Student: I'm looking at a small designed binder against cytochrome c5 from Nitrincola, a heme-carrying electron-transfer protein. The target, which may be one domain of the full protein, reads: MKKIIAPLSFVLLFGSHAVFADAEIEAIVDRHCQACHDSGLAGAPKMDDADNWAPRLASGIDAMTQTVISGKGAMPPKGTCFSCTDEQLKAAVEVMVQRLK
The binder I start from has 81 residues and reads: PSPKSRAPQTAYDRLKKKGFSDKEIGFVLSIFLNLANEVDDAVELLARETGKLSKKEKDRIKEKIMSKIVDELVKEAVELQ

Predicted complex (target, then binder):
């Protein structure tokens, strides 16, 4: 009967969730990261300055995510997003990396 | 170019002048940014529920409130020092 239908429904729901999660992650970056990282406020590495980002990129996504979670210098813990999960913060780091020029 | 960009610059400059470290200023900015996001949401909700706020009026209200938030956060941070 309907074993195939149940797995297919599950996949479709997760697929839709992934699309909405991308929009939600973009909003997190816009609301919590961009205010500092666009202007270089308080020494934040600017998103249009890929050379300044190179050492951070070399450390890898997981290392950058841990830095966001713990905070560093004027970047507060969780990049100000106290309600964000670790997975959301990792996704936000990936969006930041994708926006680099 | 929103009030969320201008107000944090002011807070950073004022606290830096008072001798605060970048880490301390980052804490104040985190409080400000979270409050500013709540103000954005609240003003948008008010506009939707009343149907009376133009974009210009929303921006004016947001800027006024965010300016007051920055001023109070800087004052409280200095008093705790």
Where on the target does it sit?

Tutor: In the computed complex, the binder's first two helices cover a patch made of target helix residues around Arg31 and loop residues around Leu41, Ala74 and Thr80. From the binder's first helix, Gln9 and Tyr12 rest on the target's Leu41, and Tyr12 also reaches Ala42. From its second helix, Asp22 lies against Ala74, Leu29 against Leu41, and Ser30 against Pro76, Thr80 and Phe82. Binder Asn34 hydrogen-bonds to the backbone of target Thr80, Asn37 does the same with the backbone of Arg31, and Asp41 forms a salt bridge with Arg31.

Student: How far can I trust all this?

Tutor: Take the structures and the binding effects alike as sensible guesses from a structure prediction model; nobody has measured them, and whether any of these designs really binds is unknown.

Student: Then the first candidate. Can I order Pro8→Arg without worrying about losing predicted binding?

Tutor: No, binding is predicted to drop. Pro8 is in the binder's first helix and only grazes the target's Leu41. With arginine there, the model no longer settles on a placement it trusts, so there are no new contacts to read. A likely reason is that a long, charged side chain suits greasy Leu41 poorly. The parent sequence stays as it was.

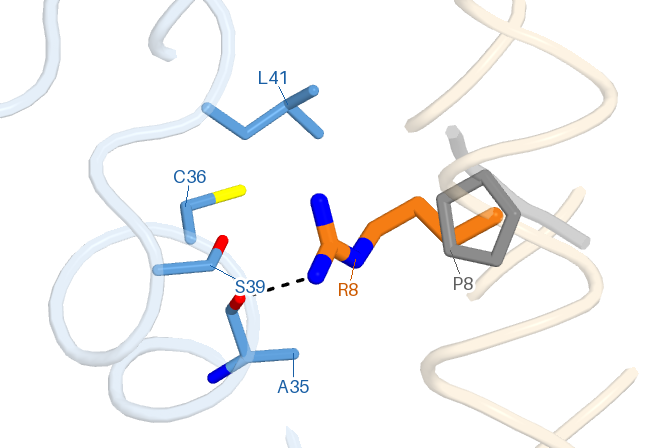
Pro8→Arg on the binder, with the old side chain in gray, the new one in orange and target residues Ala35, Cys36, Ser39 and Leu41 in blue. These views use one predicted model apiece and draw its polar contacts as dashes; a bond that most other predictions lack is treated as absent in the text.

Student: Assuming the Asp41→Leu variant were built, would it be expected to beat the parent sequence at binding the target?

Tutor: Probably not; the prediction has it falling short. Asp41, in the second helix, holds the salt bridge with the target's Arg31. Leucine has no charge to offer that arginine, which probably explains the loss, though the variant's own pose is too uncertain to show what replaces the contact. The mutation is dropped.

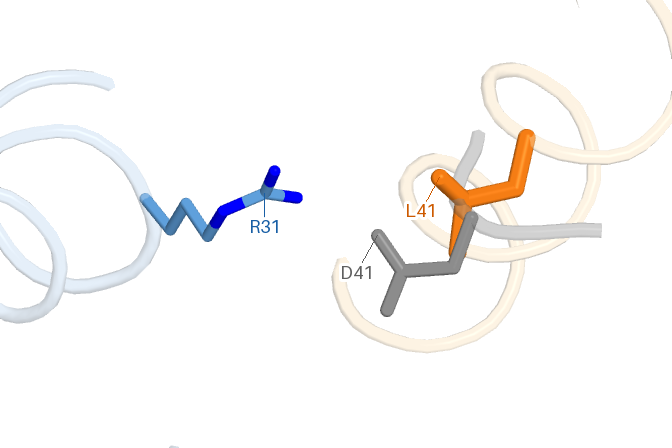
Asp41→Leu on the binder, beside the target's Arg31.

Student: Does Asn34→Asp reduce the binder's predicted affinity for the target?

Tutor: Yes, the model expects it to. Asn34 is in the second helix, where its side chain hydrogen-bonds to the backbone of the target's Thr80. Aspartate is almost the same size but carries a negative charge, and that charge may be what this spot tolerates badly. The model gives no dependable pose for the variant, so the fate of the hydrogen bond can't be read. Asn34 stays.

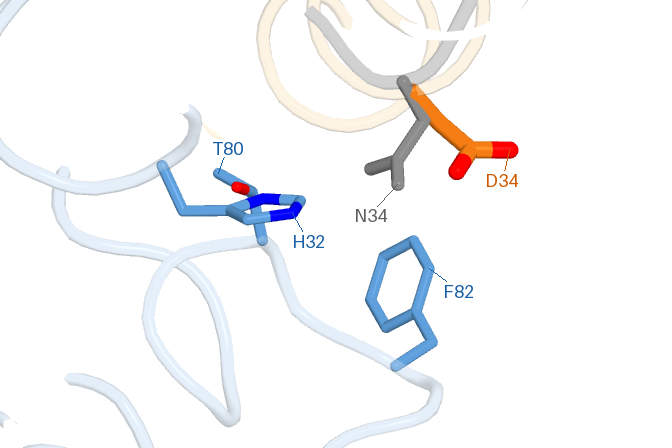
Asn34→Asp, with the variant laid onto the earlier design's pose, near target residues His32, Thr80 and Phe82.

Student: With Leu33→Glu, is predicted binding to the target tightened or loosened?

Tutor: Loosened, by the look of it. Leu33 is next to Asn34 in the second helix and makes light contact with the target's His32, Ala35 and Thr80. Glutamate swaps a greasy side chain for a charged one, which probably fits less well against Ala35 and its neighbours. Again the model can't place the variant with any certainty, and the parent sequence keeps its leucine.

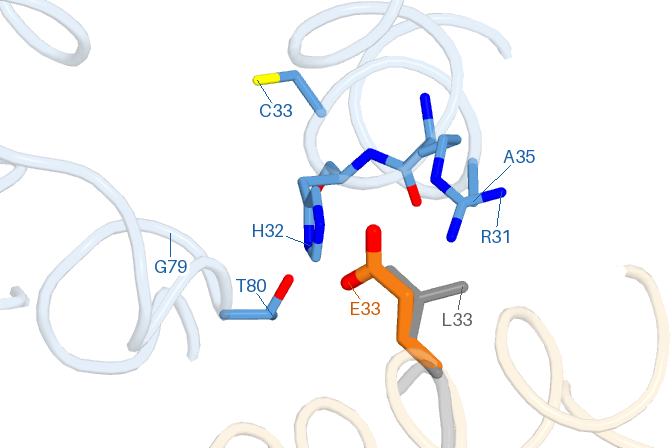
Leu33→Glu, with the variant laid onto the earlier design's pose, near target residues Arg31, His32, Cys33, Ala35, Gly79 and Thr80.

Student: Weaker or stronger, by prediction: the binder with Lys56→Glu?

Tutor: Stronger. Yet residue 56 is in the third helix and has no lasting contact with the target, either as lysine or as glutamate. The swap reverses a charge away from the interface, and the contacts simply don't explain the predicted gain. Lys56→Glu is carried forward, so the parent sequence now has Glu56.

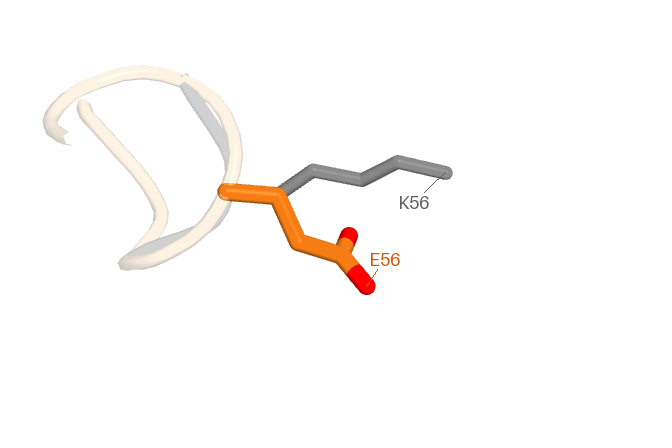
Lys56→Glu, with the old binder laid onto the new pose and no target residue close enough to be drawn.

Student: Hey, Leu33→Arg: good idea or bad idea for predicted binding?

Tutor: Bad idea; predicted binding drops a long way. In the current parent, Leu33 rests firmly against the target's His32 and Thr80. Arginine puts a positive charge there, and glutamate, with a negative one, was also predicted to hurt. So charge of either sign looks unwelcome at this position, although the arginine variant has no reliable pose to confirm how it fails. Leucine remains.

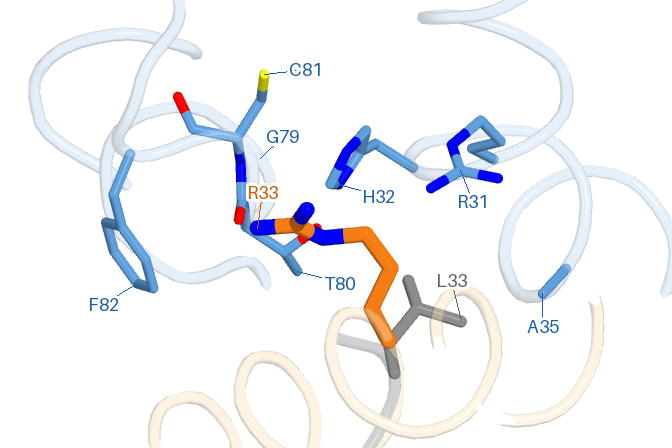
Leu33→Arg, with the variant laid onto the earlier design's pose, near target residues including Arg31, His32, Ala35, Thr80 and Phe82.

Student: Can I order Gly26→Val and still expect binding to hold up?

Tutor: No, the prediction is that binding drops. Gly26 is in the second helix, just brushing the target's Ala74 and Pro76. Valine adds bulk where glycine has no side chain at all, and there may be little room for it. The model doesn't commit to a pose, so that remains an inference. Gly26 is kept.

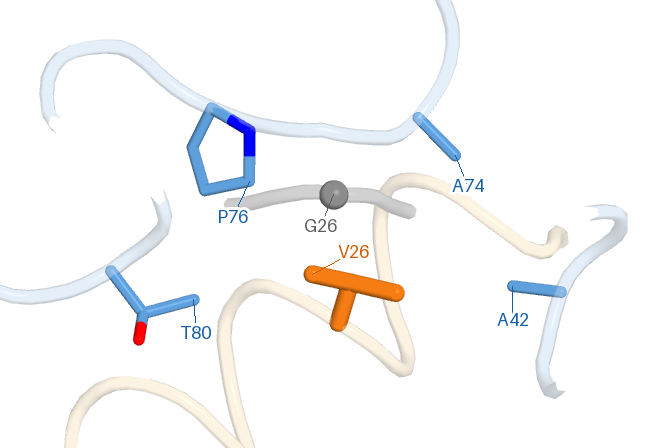
Gly26→Val on the binder, near target residues Ala42, Ala74, Pro76 and Thr80.

Student: Assuming the Leu33→Ile variant were built, would it be predicted to outdo the parent sequence?

Tutor: Most likely, yes. Isoleucine is as greasy as leucine but branches closer to the helix backbone. It still lies against the target's Thr80, while the contact with His32 is no longer seen. One contact fewer doesn't account for a better prediction, so the cause is open. What can be said is that an uncharged, greasy side chain is accepted here. The parent sequence now carries Ile33 alongside Glu56.

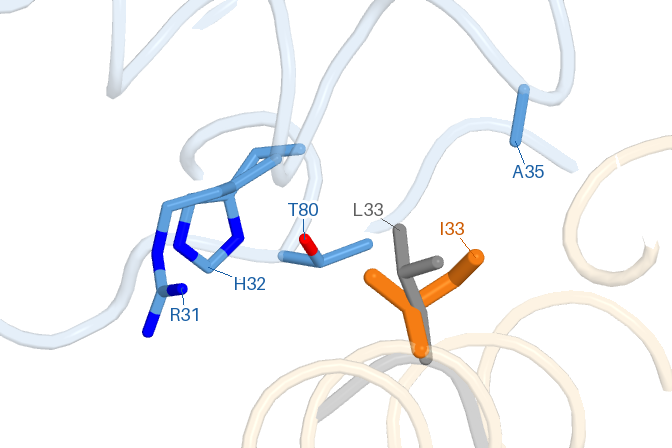
Leu33→Ile on the binder, near target residues Arg31, His32, Ala35 and Thr80.

Student: Now a double candidate. Do Tyr12→His and Asp41→Gly together reduce the binder's predicted affinity?

Tutor: Yes, and by a large margin. Tyr12 covers the target's Leu41 and Ala42 from the first helix, and Asp41 pairs with Arg31 from the second. Glycine has no side chain with which to keep that salt bridge, which probably contributes. Histidine may matter too, but the two mutations aren't tested separately and the pose is unreliable, so the blame can't be divided. Neither is kept.

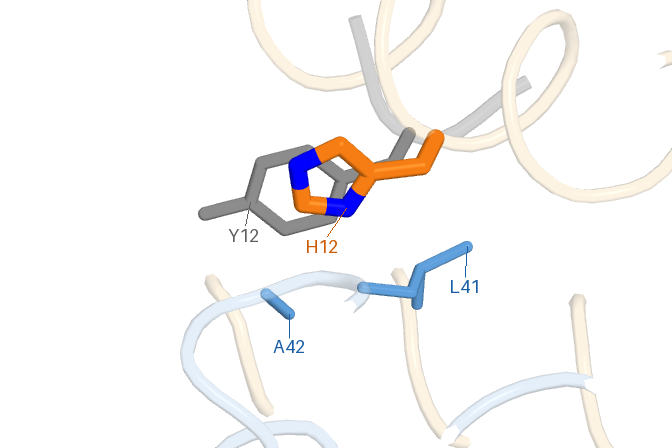
Tyr12→His from the double candidate, laid onto the earlier design's pose, near the target's Leu41 and Ala42.

Student: With Pro8→Ala and Ser30→Ala together, is predicted binding tightened or loosened?

Tutor: Tightened, and strongly so. Ala8 still only grazes the target's Leu41. Ala30, in the second helix, keeps the contacts serine had with Pro76, Thr80 and Phe82; losing a polar hydroxyl beside proline and phenylalanine may help. Elsewhere, binder Ser5 now hydrogen-bonds to the backbone of the target's Ala35, and binder Phe27 rests on Pro77. The two mutations come as a pair, so neither can claim the gain alone. Both join the parent sequence, with Glu56 and Ile33.

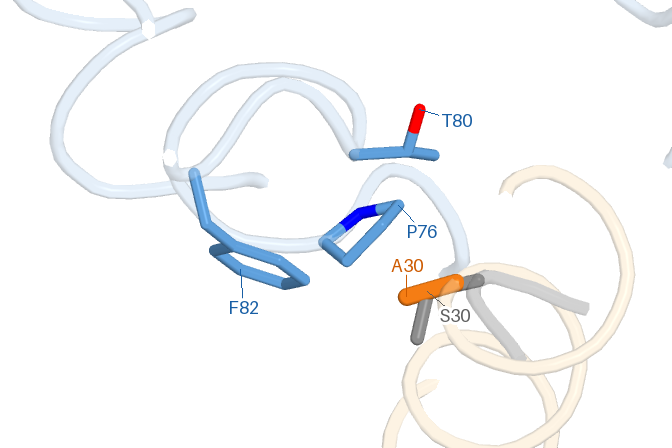
Ser30→Ala from the double candidate, near target residues Pro76, Thr80 and Phe82.

Student: Weaker or stronger, by prediction: the binder with Asp22→Tyr?

Tutor: Weaker. Asp22, in the second helix, lies against the target's Gly73 and Ala74; tyrosine keeps only Ala74. Binder Lys4 gains a hydrogen bond to the backbone of Arg31, but Ser5 loses its hold on Ala35 and Phe27 comes away from Pro77. Tyrosine's much greater bulk may be what disturbs the fit. Asp22 stays.

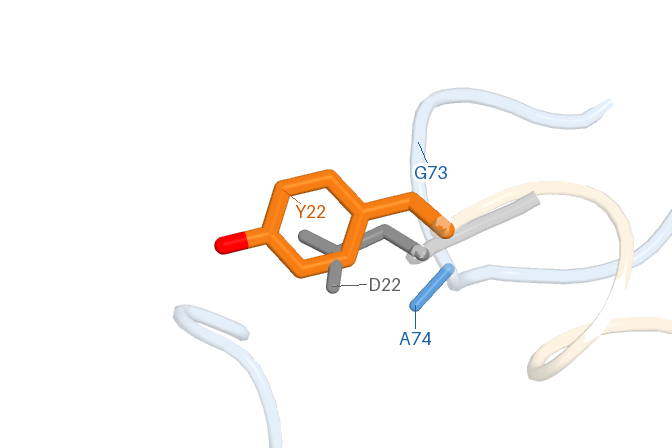
Asp22→Tyr on the binder, near the target's Gly73 and Ala74.

Student: Hey, Lys4→Glu: good idea or bad idea for predicted binding?

Tutor: Bad idea; binding is expected to drop. Lys4, near the start of the first helix, lies along the target's Ala35. Glutamate is shorter and merely grazes that alanine, which may be part of the cost. The neighbouring Ser5 also stops resting against Ala35. Lysine is retained.

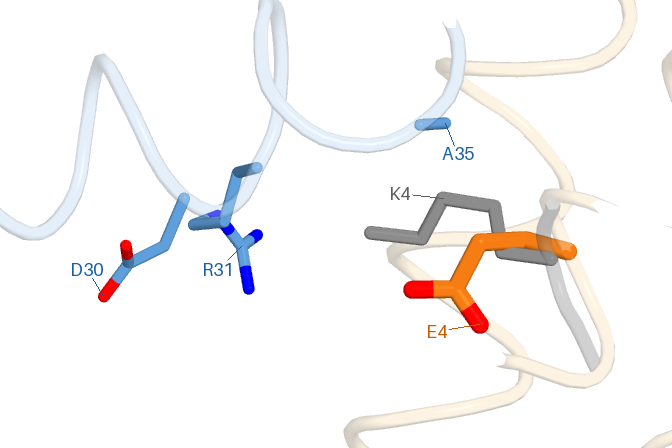
Lys4→Glu on the binder, near target residues Asp30, Arg31 and Ala35.

Student: Can I order Tyr12→Met with Phe27→Tyr and expect binding to survive intact?

Tutor: No, a drop is predicted. Met12 still covers the target's Leu41 and Ala42, so the contact list shows no loss there. Tyr27, though, touches Pro77 only lightly where phenylalanine rested on it, perhaps because the added hydroxyl suits that greasy contact less. Lys4 gains a hydrogen bond to the backbone of Arg31, without rescuing the prediction. With two mutations at once, the fault can't be assigned, and both are dropped.

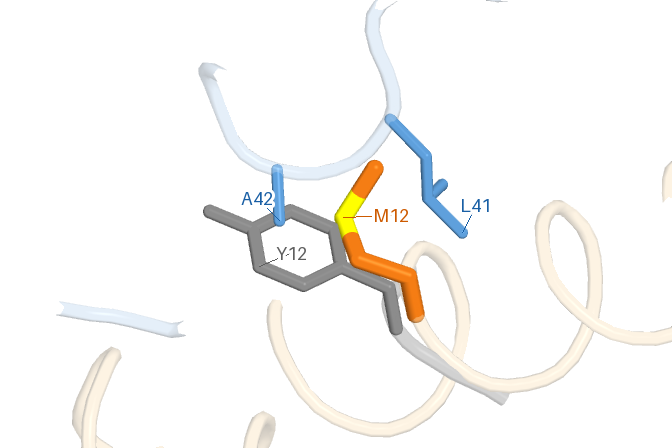
Tyr12→Met from the double candidate, near the target's Leu41 and Ala42.

Student: Assuming the Asp41→Trp variant were built, would it be predicted to beat the parent sequence?

Tutor: Probably not; it is expected to fall short. Tryptophan is large and aromatic but uncharged, so the salt bridge with the target's Arg31 goes, and the new side chain finds no steady contact of its own. Lys4 again picks up a hydrogen bond to Arg31's backbone, which evidently doesn't make up for it in the prediction. Asp41 remains.

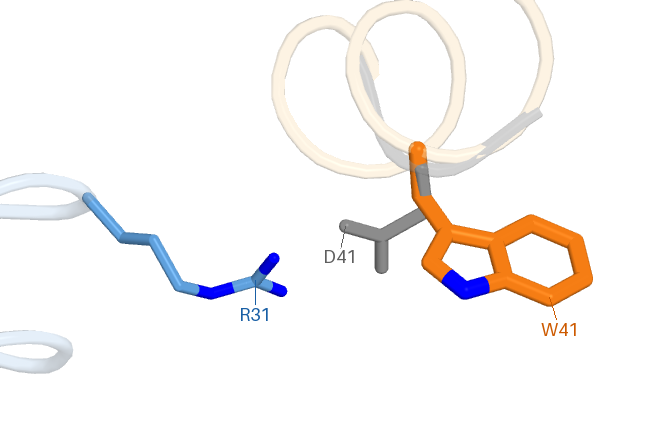
Asp41→Trp on the binder, beside the target's Arg31.

Student: Do Tyr12→Leu and Gly26→Ser together reduce the predicted affinity?

Tutor: Yes, heavily. That isn't obvious from the two sites themselves: Leu12 still covers the target's Leu41 and Ala42, and Ser26 sits more firmly on Ala74 and Pro76 than glycine did. Lys4 even gains the hydrogen bond to Arg31's backbone. The visible loss is Phe27's contact with Pro77, which hardly seems enough to explain so large a drop. The pair is rejected, with no telling which mutation does more harm.

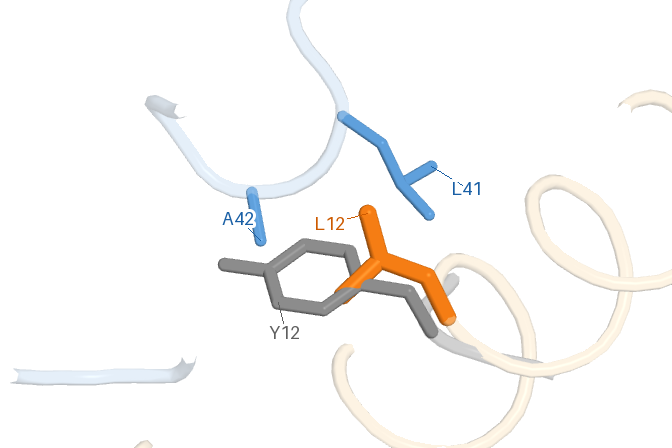
Tyr12→Leu from the double candidate, near the target's Leu41 and Ala42.

Student: With Ser5→Asp, is predicted binding tightened or loosened?

Tutor: Loosened, it seems. Ser5, in the first helix, hydrogen-bonds to the backbone of the target's Ala35 and rests against that residue. Aspartate loses the hydrogen bond and only skims Ala35, and Lys4 loses its contact there too, though it gains a hydrogen bond to Arg31's backbone. Aspartate's negative charge may be a poor match for this spot. Serine stays.

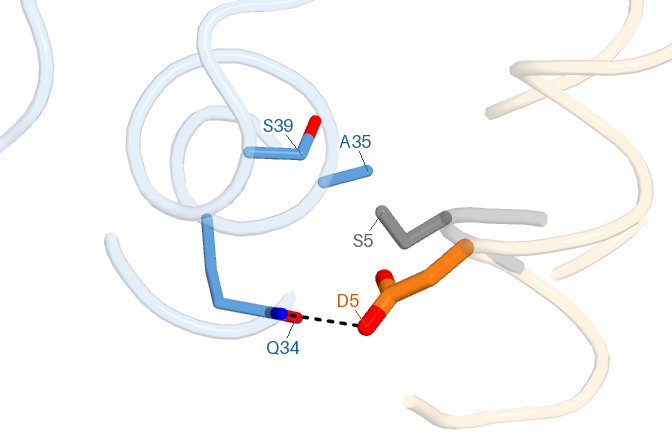
Ser5→Asp on the binder, near target residues Gln34, Ala35 and Ser39.

Student: That was the last candidate. Which design comes out on top?

Tutor: The one carrying Pro8→Ala, Ser30→Ala, Leu33→Ile and Lys56→Glu, predicted to bind far better than the starting design. Its full sequence is: PSPKSRAAQTAYDRLKKKGFSDKEIGFVLAIFINLANEVDDAVELLARETGKLSKEEKDRIKEKIMSKIVDELVKEAVELQ

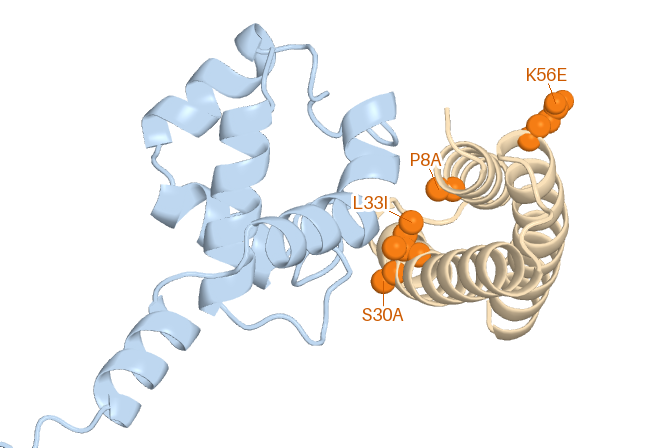
The whole final complex, with the target in pale blue, the binder in pale orange and the side chains that differ from the start shown as orange spheres.

Student: So what does this target want from a binder?

Tutor: The predictions favor a mostly greasy surface pinned by a few well-placed polar groups. Keep an aspartate at 41 to face the target's Arg31: leucine and tryptophan both lose out there, as does glycine in a pair. Keep the neutral asparagine at 34 for Thr80's backbone, and leave Asn37 on Arg31, a contact no candidate tests. At 33, choose a greasy side chain and avoid either charge. At 30, small alanine suits Pro76, Thr80 and Phe82, though its share of the gain with Ala8 is unknown.

Near Ala35, keep Ser5 and Lys4, since an acidic replacement at either is predicted to hurt. At 22, aspartate is favored over bulky tyrosine. Tyr12 over Leu41 and Ala42, and Phe27 on Pro77, look worth keeping, but their replacements were only tried in pairs. Gly26 is best left bare: valine is predicted to hurt alone, and serine appears only in a losing pair. Finally, Glu56 is a reminder that a predicted gain can come from outside the interface, with no contact to explain it.